Student: How does a nanobody grip a surface where tryptophan, proline and alanine lie among acidic side chains? The target is a glutaredoxin family protein from an Acidobacteriota bacterium.

Target sequence: MPDVRYEMVTRAGCHLCDEMAAVLDEILPAHGLSWAPVDVDADPDLRARFTDVVPVLLRDGRPVAKVRLDVLTLERILRRRR

Starting nanobody: QVQLQESGGGLVQAGGSLRLSCAASGSISSLNQLGWYRQAPGKQRELVAVINSRGTTYADSVKGRFTISRDNAKNTVYLQMDSLRPEDTAVYYCNANSYGEKLENYWGQGTQVTVSS

Modelled complex:
């Protein structure tokens, strides 16, 4: 039912994932955007593609950031056309 | 598993107020994000308000008019909507998720809010 354009591929207990989530929580709501966590370990394709580079920010299923994300980089990502 | 049920929607005149409630079937105290989203016909769903560990954040279109709050003892999230406008007409959805030690994501079924001129 919900159509969430931004997803963060993540793993439980992942410190870098918590850091990326903090940046998403800081910036996305001000742009009218939401995000959802996606468990890298629940999907064999995601695990094969991303297990060594979590967290991964996906926009419409496409990777736009891996491992780390800061505010400036996220603002640049959001400025790109939909 | 936590289930979310929205209530409090309805028809209201412009300038009026509504209070939406989102009742959870289990504890919400450990969830990282509690939010309200809305979707108008022909539009994509948009964030309205979110509570997280950093505080509350509102979409620009609702700042000063809407207030999100939580009551952990009642496992309930609220959206107080004041000074309603016709452009606030939408289905409002509650979301609750976690991403730290547990990965959880729950959505309610939605409640219709209609604001007439």
């Amino acid at each position: 039912m919900p159509d969430v354009r931004y997803e963060m591929v993540t793993r439980a207990g992942c410190h870098l994932c918590d850091e990326m989530a903090a940046v998403l929580d800081e910036i996305l709501p001000a742009h009218g955007l939401s995000w959802a966590p996606v468990d890298v370990d629940a999907d064999p394709d995601l695990r094969a593609r991303f297990t060594d580079v979590v967290p991964v920010l996906l926009r419409d299923g496409r990777p736009v950031a891996k491992v780390r994300l800061d505010v400036l980089t996220l603002e640049r990502i959001l400025r790109r056309r939909r | 598993q936590v289930q979310l049920q929205e209530s409090g929607g309805g028809l209201v005149q412009a300038g009026g107020s509504l209070r939406l409630s989102c009742a959870a079937s289990g504890s919400i105290s450990s969830l990282n994000q509690l939010g309200w989203y809305r979707q108008a016909p022909g539009k994509q769903r948009e964030l309205v308000a979110v509570i997280n560990s950093r505080g509350t954040t509102y979409a620009d279109s609702v700042k000063g008019r809407f207030t999100i709050s939580r009551d952990n003892a009642k496992n309930t999230v609220y959206l107080q909507m004041d000074s309603l406008r016709p452009e606030d007409t939408a289905v409002y959805y509650c979301n609750a998720n976690s991403y730290g030690e547990k990965l959880e994501n729950y959505w309610g079924q939605g409640t219709q809010v209609t604001v007439s001129s």

Tutor: It has to cover nonpolar atoms without leaving polar groups buried and unpaired. The structures and outcomes here are all computed, not measured. Numbering runs sequentially along each chain, not by an antibody scheme.

Student: Does E101K, in the binder's CDR3, strengthen or weaken the complex?

Tutor: It is predicted to weaken it. E101 only grazes the target's loop residues A12 and G13, and the lysine candidate cannot be placed reliably. Such light contacts do not explain the loss. E101 stays.

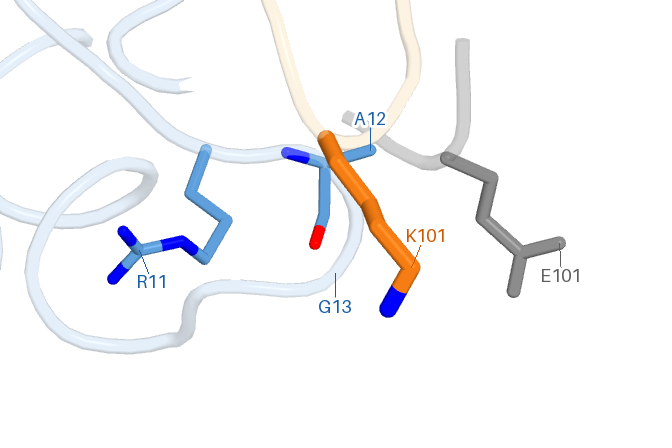
E101K laid onto the earlier pose near target R11, A12 and G13, with the old side chain gray, the new one orange and target residues blue. Throughout, dashed lines are the polar contacts of just the one model drawn; the discussion ignores those that don't recur across predictions.

Student: Should I expect N97D to leave binding intact, or alter it?

Tutor: Expect it to be far worse. N97, in CDR3, rests against P37 on a target strand, while aspartate yields no dependable complex. Burying a charge against a nonpolar ring is probably costly.

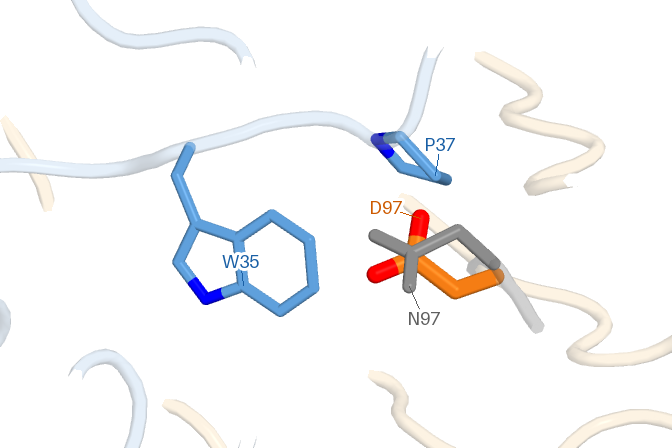
N97D laid onto the earlier pose, with target W35 and P37.

Student: Would N97F make the binder better?

Tutor: Probably, yes, and by a wide margin. Phenylalanine keeps target P37 and also reaches W35, suggesting that an aromatic face suits these two rings. Elsewhere, binder N52 gains a hydrogen bond to the backbone of target D25 and binder R54 meets E26, while binder Q33 and W107 lose touch with target W35 and V4, respectively. N97F is carried forward.

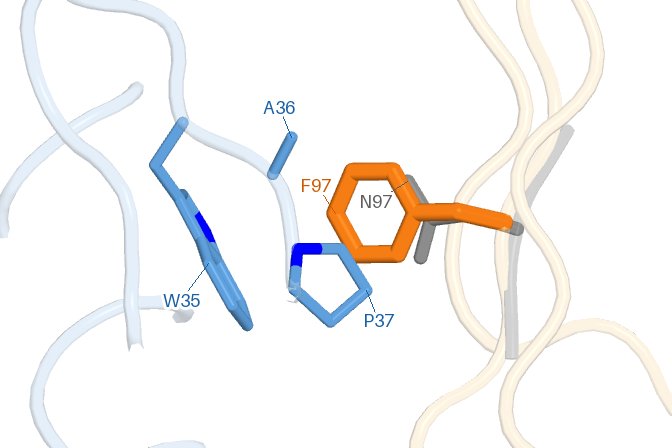
N97F with target W35, A36 and P37.

Student: Does Y99I favour or disfavour binding?

Tutor: It strongly disfavours predicted binding. Y99, in CDR3, lies against target A21 and W35 and hydrogen-bonds to D25 on a helix. Isoleucine has neither ring nor hydroxyl, which may be why the candidate has no convincing placement.

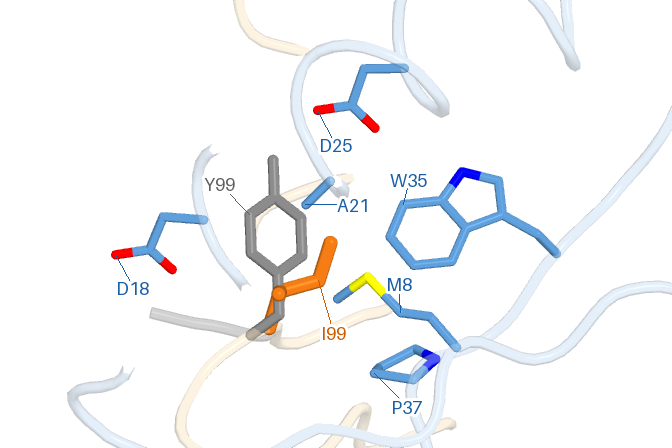
Y99I laid onto the earlier pose, with target A21, D25, W35 and P37.

Student: Does N105L lose or gain affinity relative to the best design so far?

Tutor: Neither, as modelled. N105 in CDR3 skims target A36 and P37. Leucine settles against A36, but binder R54 loses contact with target D25. The trade seems to bring no net benefit, so N105 stays.

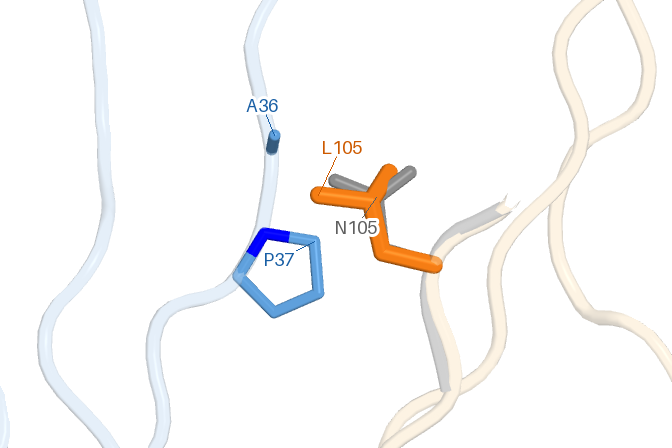
N105L with target A36 and P37.

Student: Does Y99V strengthen or weaken the complex?

Tutor: It greatly weakens it in the prediction, leaving no trustworthy pose. Valine is probably too short to span target A21 and W35 as tyrosine does, and its side chain cannot hydrogen-bond to D25.

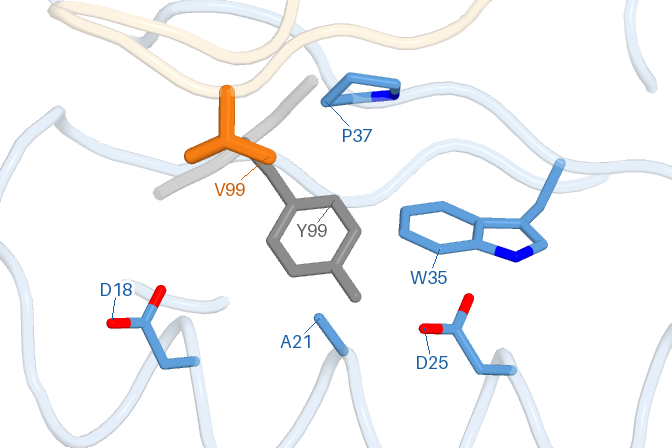
Y99V laid onto the earlier pose, with target A21, D25, W35 and P37.

Student: Should I expect F97Y to leave binding intact?

Tutor: No, expect a large turn for the worse. F97 sits against target W35 and P37, whereas the tyrosine candidate's placement is uncertain. Only a hydroxyl is added, so I infer that it lacks room or a polar partner there.

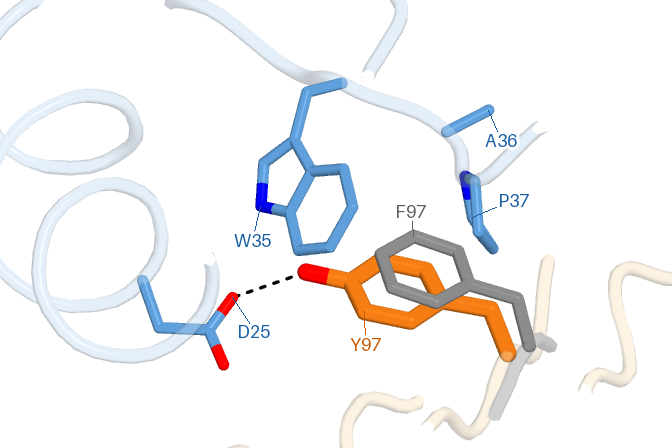
F97Y with target D25, W35, A36 and P37.

Student: Would R54H, in CDR2, make the binder better?

Tutor: Probably, yes. Both side chains lie against D25 and E26 on the target helix, and binder Y99 now also presses against D25. Arginine might seem the natural partner for two acids, but a shorter polar side chain may fit more easily. H54 joins F97 in the best design so far.

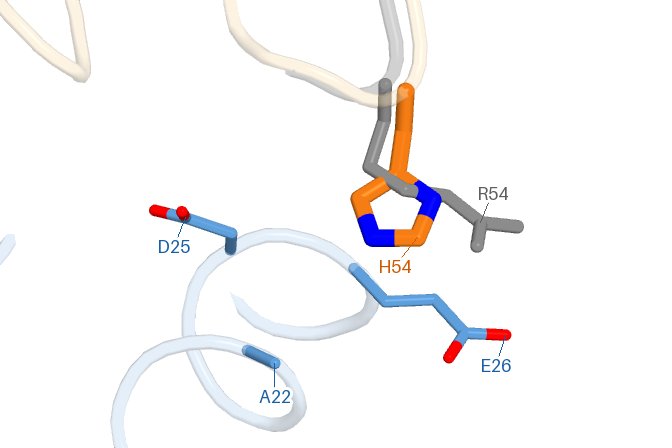
R54H with target A22, D25 and E26.

Student: Does E104Q favour or disfavour binding?

Tutor: It is predicted to do neither. Glutamate and glutamine at this CDR3 position both just brush target P37, so the charge appears to matter little. E104 is retained.

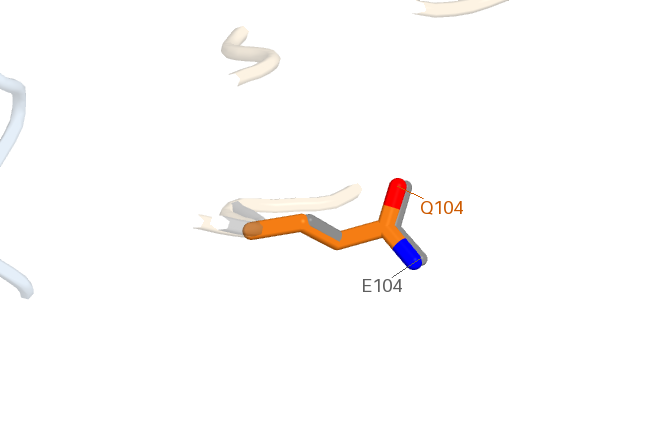
E104Q, with no target residue close enough to be drawn.

Student: Does the F97L candidate lose or gain affinity?

Tutor: It loses a great deal of predicted affinity. The binder adopts a different pose, in which leucine is away from target W35 and P37 and only grazes V38 and L46. Being hydrophobic is apparently not enough, and the flat ring may be what holds this arrangement.

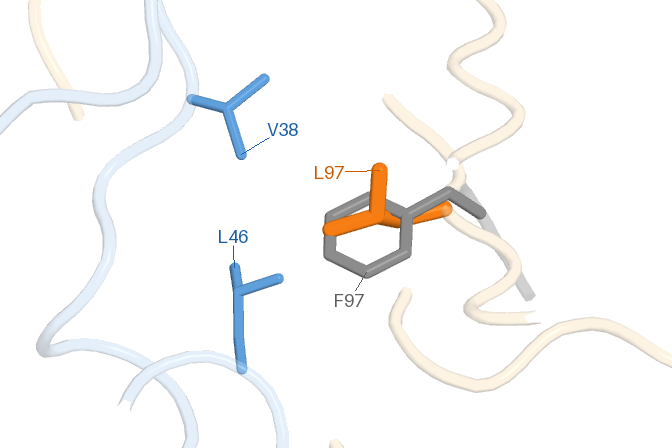
F97L with the old binder laid onto the new pose, near target V38 and L46.

Student: Does H54Q strengthen or weaken the complex?

Tutor: Neither, in the prediction. Glutamine keeps the contacts with target D25 and E26, though binder Y99 sits less snugly against D25. This suggests that position 54 does not need histidine's ring in particular. H54 stays.

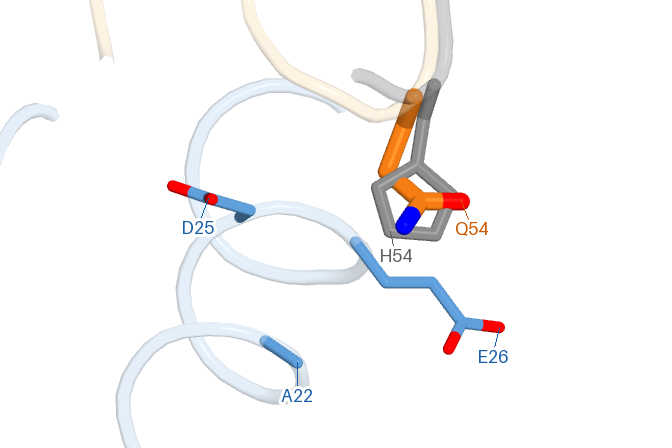
H54Q with target A22, D25 and E26.

Student: Should I expect T57V to leave binding intact, or alter it?

Tutor: Expect it to get worse. In CDR2, threonine and the similarly shaped valine both rest on target P29, so the contacts do not explain the difference. The hydroxyl may help by interacting with water or supporting the binder's own structure. T57 stays.

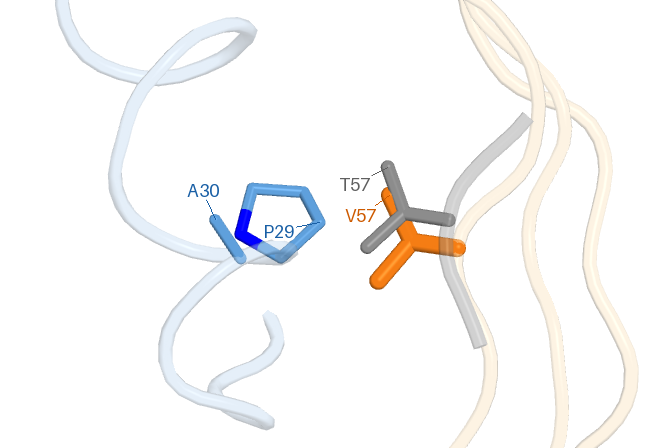
T57V with target P29 and A30.

Student: Would Y99K make the binder better?

Tutor: Probably not; it looks far worse. Tyrosine fits against target A21, D25 and W35 and hydrogen-bonds to D25. Lysine could in principle pair with that acid, yet no reliable complex emerges. A flexible, charged chain seems a poor substitute for a hydroxyl held on a rigid ring.

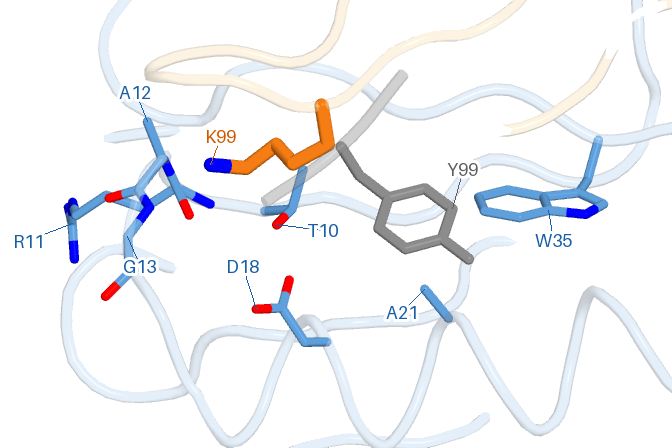
Y99K laid onto the earlier pose, with target residues including D18, A21 and W35.

Student: Does L103I favour or disfavour binding?

Tutor: It favours binding, as modelled. L103 in CDR3 touches target T10, R11, A12 and D39. Isoleucine keeps these and adds P37 and V38 on the strand, while binder F97 gains target A36. Branching nearer the backbone plausibly fills this space better. L103I is carried forward.

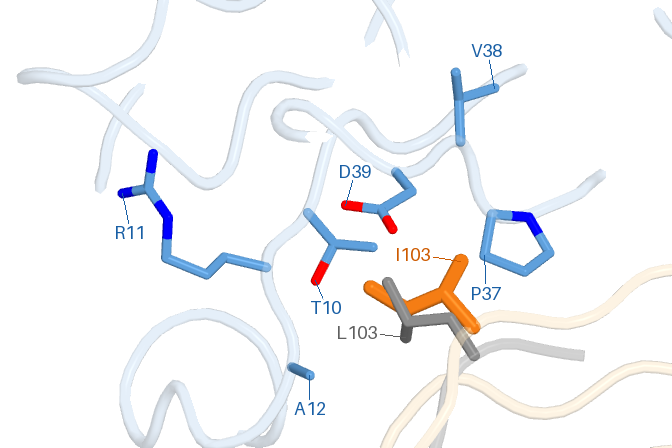
L103I with target T10, R11, A12, P37, V38 and D39.

Student: Does F97Q lose or gain affinity against the best design so far?

Tutor: It is predicted to lose heavily. Phenylalanine covers target W35, A36 and P37, but with glutamine the binder sits differently and this residue merely skims V38 and L46. A flexible amide presumably matches the nonpolar patch poorly.

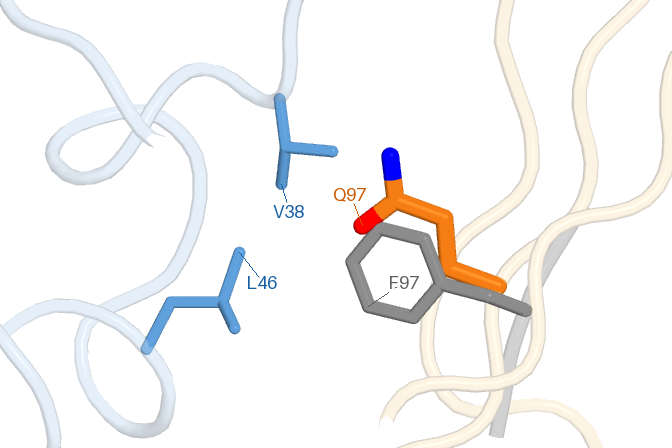
F97Q with the old binder laid onto the new pose, near target V38 and L46.

Student: Does Y99F strengthen or weaken the complex?

Tutor: It sharply weakens the modelled complex. Phenylalanine retains the ring that meets target A21, W35 and P37, yet the candidate has no dependable pose. Only the hydroxyl is removed, which points to the hydrogen bond with target D25 as important.

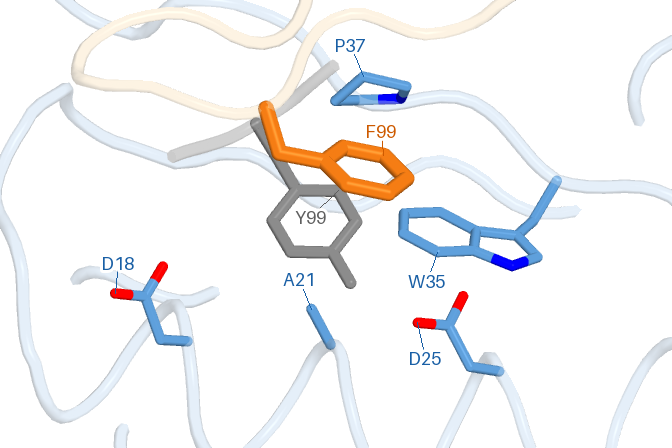
Y99F laid onto the earlier pose, with target A21, D25, W35 and P37.

Student: Should I expect Y99G to leave binding intact?

Tutor: No, expect it to be far worse. The pose shifts, and glycine makes only slight contact with target P37. Losing both the cover over A21 and W35 and the bond to D25 likely removes an anchor. Y99 stays.

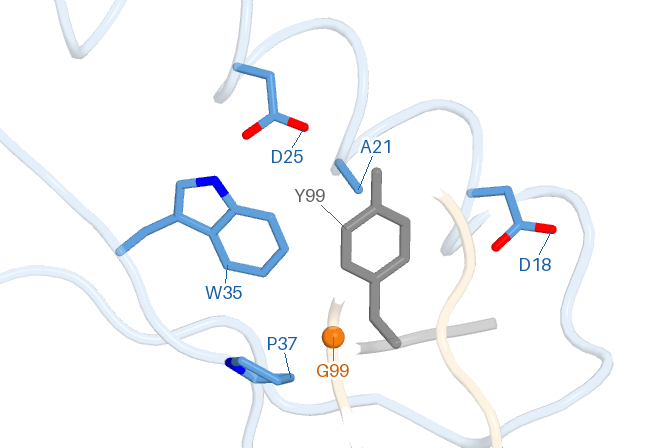
Y99G with target D18, A21, D25, W35 and P37.

Student: Which design ranks best overall?

Tutor: The one combining R54H, N97F and L103I. It ranks far above the start, and its interface is predicted with confidence.

Final sequence: QVQLQESGGGLVQAGGSLRLSCAASGSISSLNQLGWYRQAPGKQRELVAVINSHGTTYADSVKGRFTISRDNAKNTVYLQMDSLRPEDTAVYYCNAFSYGEKIENYWGQGTQVTVSS

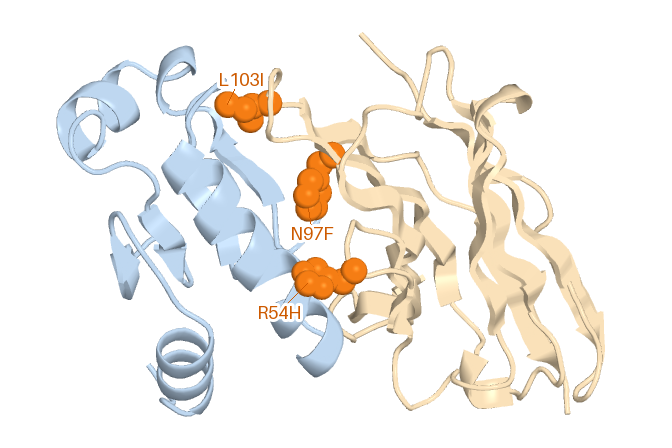
The whole final complex, with the target pale blue, the binder pale orange and the side chains that differ from the start as orange spheres.

Student: What does this target want from a binder?

Tutor: The predictions favour an interface carried by CDR3, with two distinct aromatic residues. Position 97 wants phenylalanine over target W35, A36 and P37. Position 99 wants tyrosine, with its ring on A21, W35 and P37 and its hydroxyl bonded to D25. At 103, isoleucine is preferred to leucine where the target's loop and strands meet.

In CDR2, they favour histidine or glutamine over arginine at 54, beside the acidic helix, and threonine over valine at 57. Binder N52 and G100 supply hydrogen bonds to the target backbone, and framework residues Y37, R45, L47 and W107 add contacts, though no candidate tests these. The changes tried at 104 and 105 make little difference.

The predictions argue against lysine at 101, against polar or aliphatic replacements at 97, and against giving up tyrosine at 99. Even exchanging phenylalanine and tyrosine is costly in the models, since the hydroxyl favoured at 99 is disfavoured at 97.